Student: The target is the secretion system C-terminal sorting domain-containing protein from Candidatus Sulfopaludibacter sp. SbA4.

Target sequence: MALRSQLIYISLFLLATTVSTRGQLRPITAPTGQPVVFPSEVVIVSRHGVYPPRINRPQGPFVLHIENRFANHEEVFTLVRDGSTTALLQLTTSRSKARDYAAMDLQPGLYHLQFRNNPKFSVDIAITN

Starting minibinder: MKIKIRFITPDGVVEKEEDAPNVAFFYGGKLYPLRPKDPRSDDADEYIIAALDEDSGDLLAEAPAYPDFDADTGELLIFTFDPDELFA

Co-folded model of the target and the binder:
Amino acid sequence: MALRSQLIYISLFLLATTVSTRGQLRPITAPTGQPVVFPSEVVIVSRHGVYPPRINRPQGPFVLHIENRFANHEEVFTLVRDGSTTALLQLTTSRSKARDYAAMDLQPGLYHLQFRNNPKFSVDIAITN
Amino acid sequence: MKIKIRFITPDGVVEKEEDAPNVAFFYGGKLYPLRPKDPRSDDADEYIIAALDEDSGDLLAEAPAYPDFDADTGELLIFTFDPDELFA
């Protein structure tokens, strides 16, 4: 039994899991090449905290857009399902990239957007049927 | 609240409507988030339209966006968008 084969398989599985969530919002086909519009949720992070503290949405595709208004702050945002530590996706901001986004289509449930550098802040995301 | 976007495309004007306070759209390999400049403000006159590379997420362009209003409903914000003008 080759240990190297198992390590490669595990690594490919973990990578595929993180990428697939972000890619679910692209339409497979747009026959006319027309624009595709989605609702979006905007999260603003500043020295005053995070807004909004909670997002409630029905199931369906949407775009999460994060804007970090700390003048010089790096931040890593990790989306997890409630009760899990497994990252579903990760967003980053920095001095040179104050915005990031992810297109997603989440199963019903409760999720948390966690902040690495400001762990007392979070955004609850509730997806309903 | 409803947002209508009128897209100027090479094939004509396309209209899309979404019942949401914010929208984002994909067109031509780019993502265009459209959001209030200040989401806590009641001032509906100040929006921002951005263009991001769909694959990398890099900011390519950003500009103020100002809606028209449907006077009959008062709840429909109308944006006319021409991607070529954002990059001109």
């Amino acid at each position: 039994m080759a240990l190297r084969s198992q390590l490669i398989y595990i690594s490919l599985f973990l990578l595929a899991t993180t990428v697939s969530t972000r890619g679910q919002l692209r339409p497979i086909t747009a026959p006319t090449g027309q624009p595709v519009v989605f609702p979006s949720e905007v999260v603003i992070v500043s020295r005053h905290g995070v807004y909004p503290p909670r997002i409630n949405r029905p199931q369906g595709p949407f775009v999460l857009h994060i804007e970090n208004r700390f003048a010089n702050h790096e931040e890593v945002f990790t989306l997890v399902r409630d009760g899990s530590t497994t990252a579903l996706l990760q967003l980053t901001t920095s001095r040179s990239k104050a915005r990031d986004y992810a297109a997603m289509d989440l199963q019903p449930g409760l999720y948390h957007l966690q902040f690495r550098n400001n762990p007392k802040f979070s955004v609850d995301i509730a997806i309903t049927n | 609240m409803k947002i209508k976007i009128r897209f100027i495309t090479p094939d004509g004007v396309v209209e899309k409507e979404e019942d949401a306070p914010n929208v984002a759209f994909f067109y031509g390999g780019k993502l265009y988030p459209l959001r209030p400049k200040d989401p806590r403000s009641d001032d509906a006159d100040e929006y921002i339209i951005a263009a991001l590379d769909e694959d990398s997420g890099d900011l390519l362009a950003e500009a103020p966006a100002y809606p028209d209003f449907d006077a009959d409903t008062g709840e429909l914000l109308i944006f006319t968008f021409d991607p070529d003008e954002l990059f001109a």

All structures and binding effects here come from computation, not measurement. What happens when binder Phe26 goes to Met?

Tutor: Predicted binding is weaker. This third-strand position keeps its backbone hydrogen bond to target Val36 and its contact with Phe38, but trades target Val63 for Leu25 and Pro27. A flexible chain probably fills this hydrophobic patch less well than a ring.

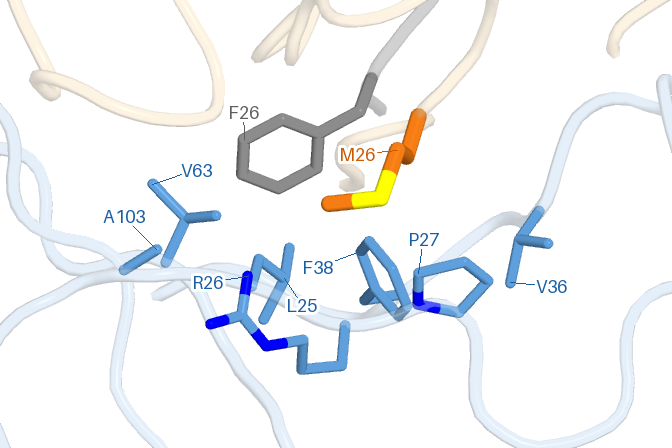
Phe26 to Met, with the old side chain gray, the new one orange, and target residues including Phe38 and Val63 blue. Only one of the repeated predictions is pictured each time, with dashes for its possible hydrogen bonds; the description keeps to bonds found in a majority of the models.

Student: What about Gly28 to Lys with Pro33 to Leu?

Tutor: That brings a predicted gain, and this candidate becomes the incumbent. In the fourth strand, Leu33 keeps proline's contact with target His65 and also reaches Val42, while Lys28, in a loop, has no lasting partner. Better hydrophobic coverage is a plausible reason, though neither swap is isolated.

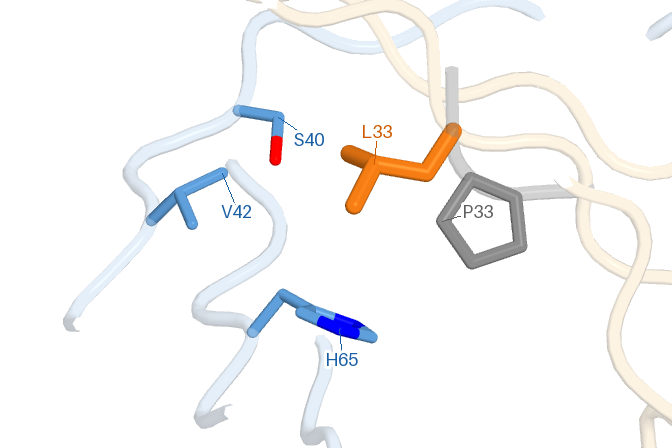
Pro33 to Leu beside target Ser40, Val42 and His65.

Student: And Ala20 to Ile with Val23 to Asn?

Tutor: The predicted loss is large. Loop residue Ala20 only grazes target Pro39, and third-strand Val23 grazes target Val37, Phe38 and Ser40. After the swaps the binder cannot be placed reliably, so there are no new contacts to interpret.

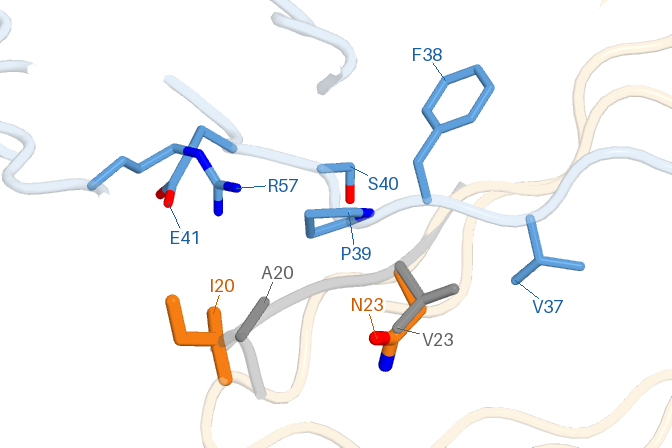
Ala20 to Ile and Val23 to Asn near target Val37, Phe38, Pro39 and Ser40.

Student: How does Arg35 to Lys fare?

Tutor: Its predicted effect is negative. From the fourth strand, arginine rests against target Val42 and forms a salt bridge with Glu67. Lysine loses that bridge yet stays near the target's like-charged Arg69, and binder Glu62 loses its bridge to target Arg99. Arginine's reach and shape seem to matter beyond its charge.

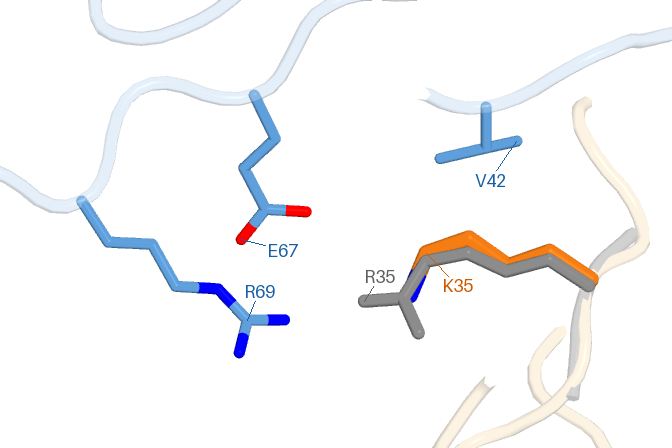
Arg35 to Lys with target Val42, Glu67 and Arg69.

Student: What comes of Lys16 to Leu plus Asp58 to Ser?

Tutor: Much weaker predicted binding. In the second strand, Leu16 keeps target Val37 and adds Pro35, while loop residue 58 gives up a faint contact with target Lys97. Binder Phe7 and Phe25 lose some packing, so the hydrophobic cluster may be disturbed, but the blame cannot be divided.

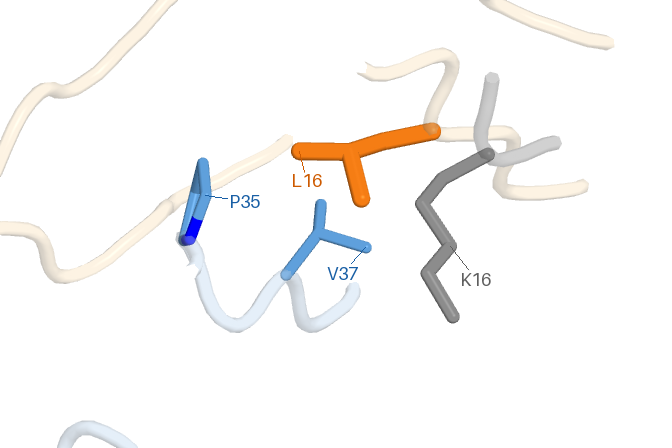
Lys16 to Leu beside target Pro35 and Val37.

Student: Suppose the swaps are Phe7 to Tyr and Asp55 to Gly?

Tutor: They give a large predicted loss. Either ring in the first strand meets target Pro35 and Val37, and loop position 55 has no steady partner before or after. Binder Glu18 slips off target Val37, but the contacts hardly explain a drop this size.

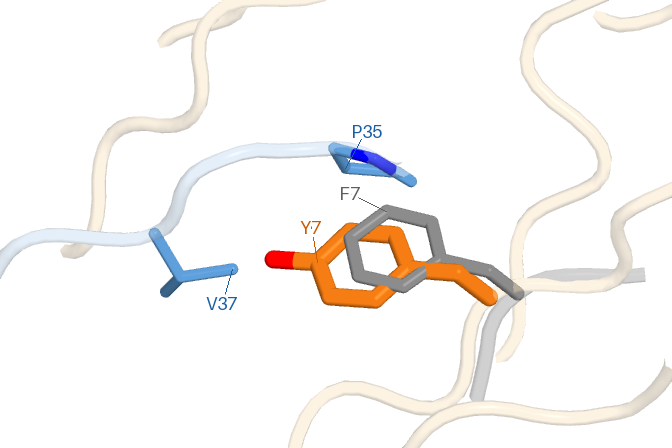
Phe7 to Tyr with target Pro35 and Val37.

Student: What about Glu54 to Gln with Pro83 to Ile?

Tutor: The predicted effect is strongly negative. Both sit in loops. Gln54 keeps the backbone hydrogen bond to target Tyr101 and adds contact with Pro27, whereas Ile83 loses proline's light touch on target Pro35. Binder Phe7 also leaves that residue. Losing a negative charge or proline's rigidity could each contribute.

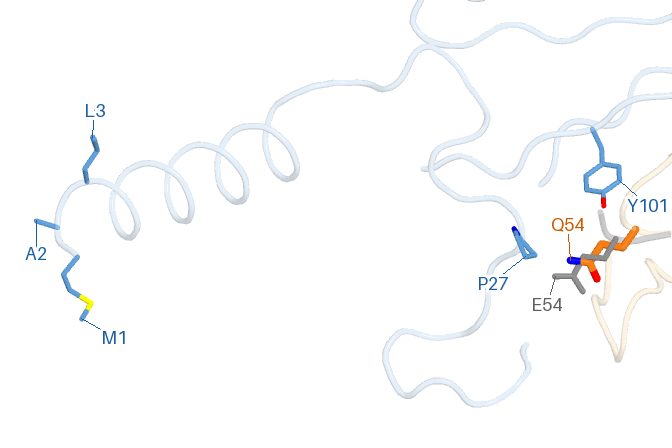
Glu54 to Gln near target Pro27 and Tyr101.

Student: And the candidate with Pro21 to Ala and Tyr27 to Asp?

Tutor: Predicted binding is far weaker, and no trustworthy placement emerges. In the incumbent, loop residue Pro21 has no steady target contact, while third-strand Tyr27 lies along target Gly33, Gln34 and Pro35. A small charged group probably replaces that broad ring poorly, though the proline swap may matter too.

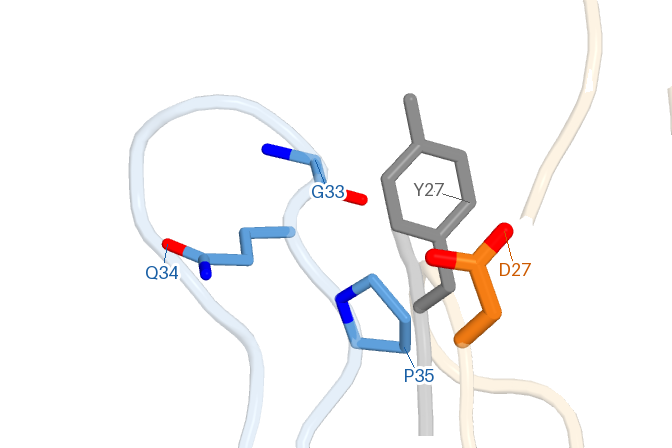
Tyr27 to Asp with target Gly33, Gln34 and Pro35.

Student: What does Leu33 to Asn do?

Tutor: It produces a predicted loss. Asparagine forms hydrogen bonds with target Ser40 and His65 but gives up leucine's contact with Val42. Proline also lacks that contact, which suggests that covering this nonpolar spot is worth more than adding polar bonds, which must compete with water.

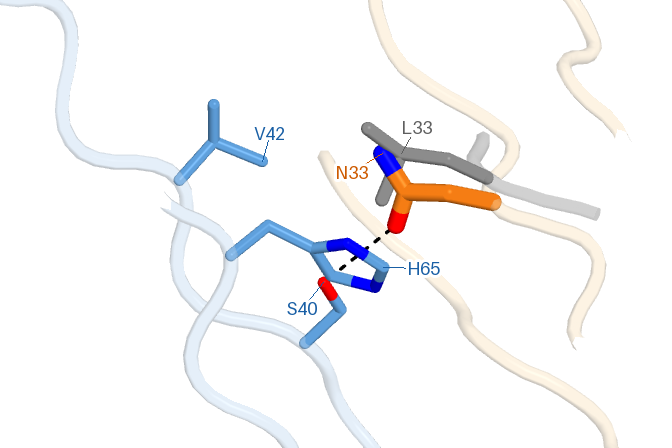
Leu33 to Asn among target Ser40, Val42 and His65.

Student: How about Leu59 to Phe?

Tutor: Predicted binding is stronger, so Phe59 joins Lys28 and Leu33 in the incumbent. Both old and new loop residues lean on target Arg99, and an aromatic face may suit arginine's flat, positive end better. Nearby contacts with target Ser40 also rearrange, with binder Val23 gaining a backbone hydrogen bond.

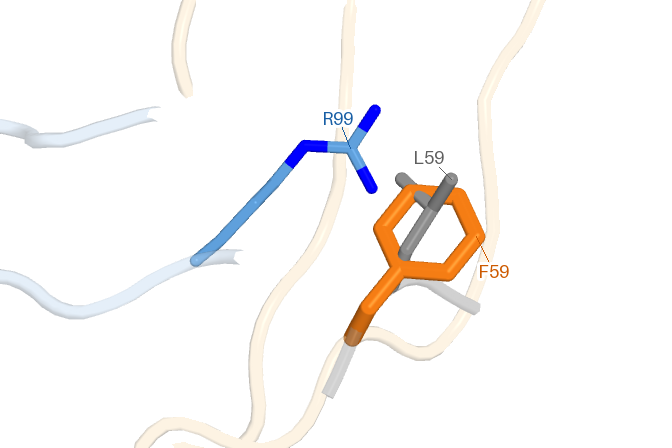
Leu59 to Phe beside target Arg99.

Student: What follows from Ile5 to Val with Ala61 to Gly?

Tutor: The predicted effect is negative. Neither original strand residue steadily touches the target, and Val5 merely brushes target Val37. Binder Asp55 loses the salt bridge it makes with target Arg26 in the incumbent. Smaller side chains might loosen the binder's own fold, an indirect cost the contacts cannot confirm.

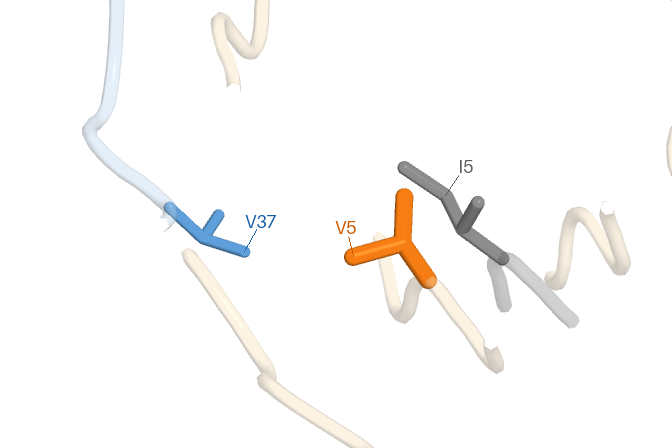
Ile5 to Val near target Val37.

Student: And Arg35 to Leu together with Glu62 to Gln?

Tutor: Predicted binding is much weaker. Leu35 meets target His65 in place of Val42 and Glu67, and sixth-strand Gln62 only skims target Arg99. The salt bridges at both positions vanish, which probably outweighs any relief from repulsion by target Arg69.

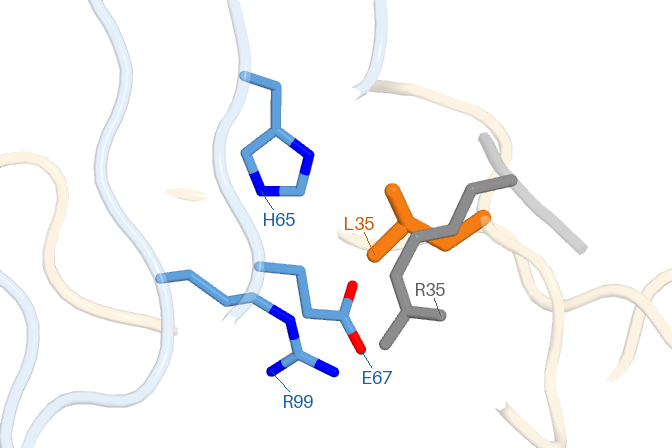
Arg35 to Leu, with the old binder laid onto the new pose, near target His65, Glu67 and Arg99.

Student: What happens with Phe7 to Val?

Tutor: There is a predicted loss. Phenylalanine spans target Pro35 and Val37, but valine reaches only Pro35. Binder Ile5 and Val14 pick up contacts on that patch, apparently without making up for the ring, and some hydrogen bonding to target Ser40 goes.

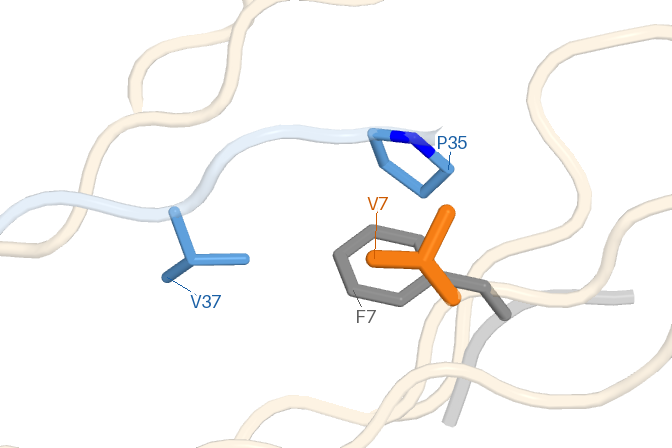
Phe7 to Val beside target Pro35 and Val37.

Student: How do Val14 to Ala and Leu31 to Ile fare?

Tutor: Their predicted effect is strongly negative. Second-strand position 14 shifts a glancing contact from target Gln34 to Pro35, and fourth-strand position 31 still meets target Tyr101. Binder Arg35 now lies near the target's like-charged Arg99, but these small changes leave the result largely unexplained.

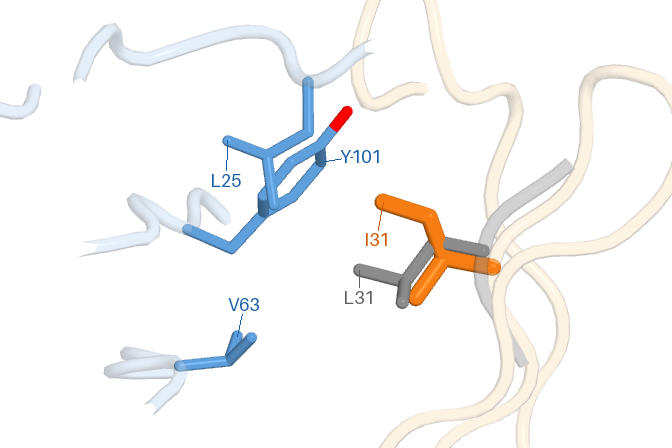
Leu31 to Ile with target Leu25, Val63 and Tyr101.

Student: What about Glu54 to Met plus Phe59 to Val?

Tutor: That candidate shows a large predicted loss. Met54 retains the backbone hydrogen bond to target Tyr101 but loses glutamate's salt bridge to Arg26, and binder Asp55 loses its bridge too. Val59 still touches target Arg99. The missing charge and the missing ring are both plausible causes.

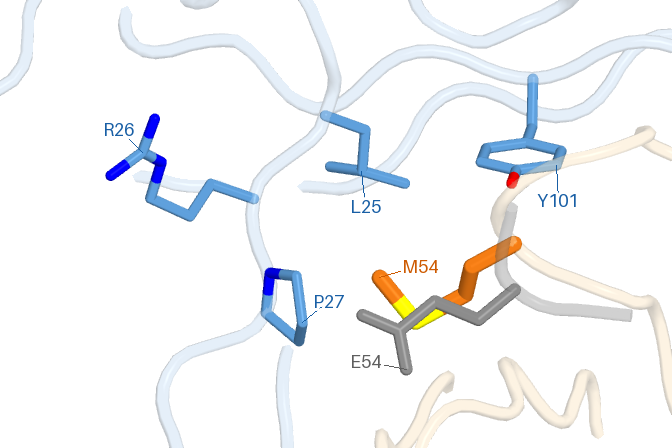
Glu54 to Met near target Arg26 and Tyr101.

Student: And Asp55 to Glu with Phe59 to Ile?

Tutor: Predicted binding is far weaker. Despite keeping the charge, Glu55 loses the salt bridge and only brushes target Arg22, Arg26 and Tyr101. Ile59 stays against target Arg99. The longer acid may fit badly, although its effect cannot be separated from the other swap.

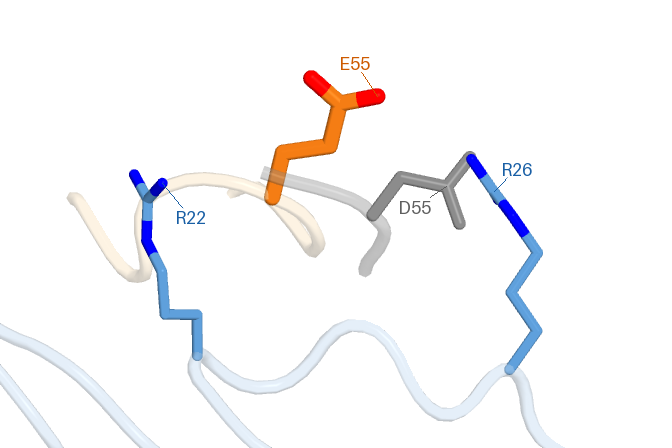
Asp55 to Glu beside target Arg22 and Arg26.

Student: What does Phe26 to Ile give?

Tutor: A large predicted loss. Isoleucine holds the backbone hydrogen bond to target Val36 and the contact with Phe38, but no longer reaches Val63 or Tyr101. Methionine also loses target Val63, so both swaps suggest that this site favors a broad ring over other hydrophobic shapes.

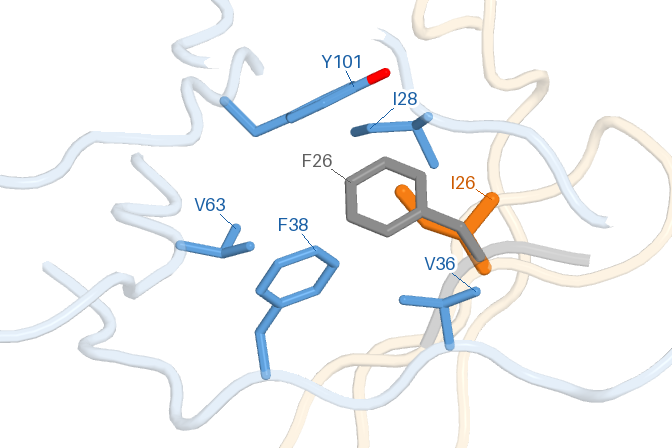
Phe26 to Ile among target Val36, Phe38, Val63 and Tyr101.

Student: How about Val14 to Asp with Phe59 to Thr?

Tutor: Predicted binding is essentially unchanged, and the incumbent stays. Asp14 drops a faint contact with target Gln34, while Thr59 replaces ring packing with a hydrogen bond to target Arg99. That bond may compensate, even as binder Asp55 loses its bridge to target Arg26, but the paired swaps could also offset each other.

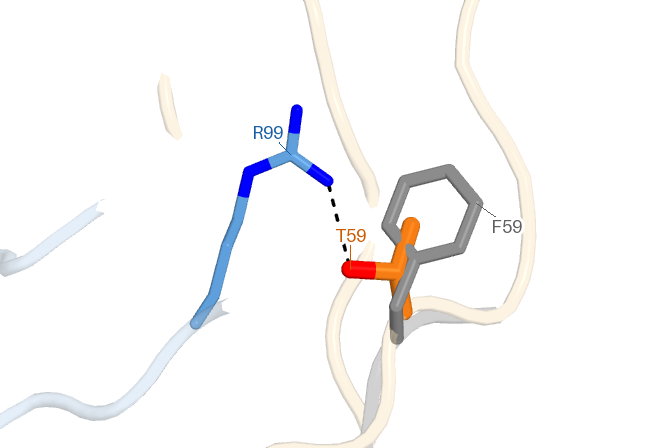
Phe59 to Thr beside target Arg99.

Student: Which design comes out best overall?

Tutor: The one carrying Gly28 to Lys, Pro33 to Leu and Leu59 to Phe, whose predicted binding is much stronger than the starting design's.

Its sequence: MKIKIRFITPDGVVEKEEDAPNVAFFYKGKLYLLRPKDPRSDDADEYIIAALDEDSGDFLAEAPAYPDFDADTGELLIFTFDPDELFA

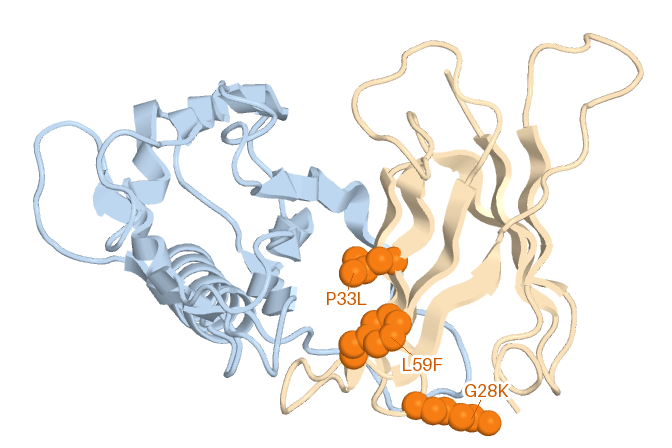
The whole final complex, with the target pale blue, the binder pale orange and side chains that differ from the start as orange spheres.

Student: So what does this target want from a binder?

Tutor: The predictions favor a strand that pairs, through the backbones of binder Asn22, Ala24 and Phe26, with target Ser40, Phe38 and Val36. Around it they favor broad nonpolar side chains: Phe26 against target Phe38, Val63 and Tyr101, Phe7 across target Pro35 and Val37, and Leu33 by target His65. Binder Tyr27 probably belongs here too, though its evidence comes from paired swaps.

For the target's charged residues, they favor Arg35 facing target Glu67 and, less certainly, Glu62 facing target Arg99 and Glu54 and Asp55 near target Arg26. At binder position 59, phenylalanine beats leucine against target Arg99, and a hydrogen-bonding threonine may be an alternative.

They argue against replacing the rings at binder positions 7 and 26 with smaller chains, putting polar asparagine at 33, or neutralizing the salt-bridging residues. Nor is a similar side chain automatically safe: even Arg35 to Lys weakens predicted binding.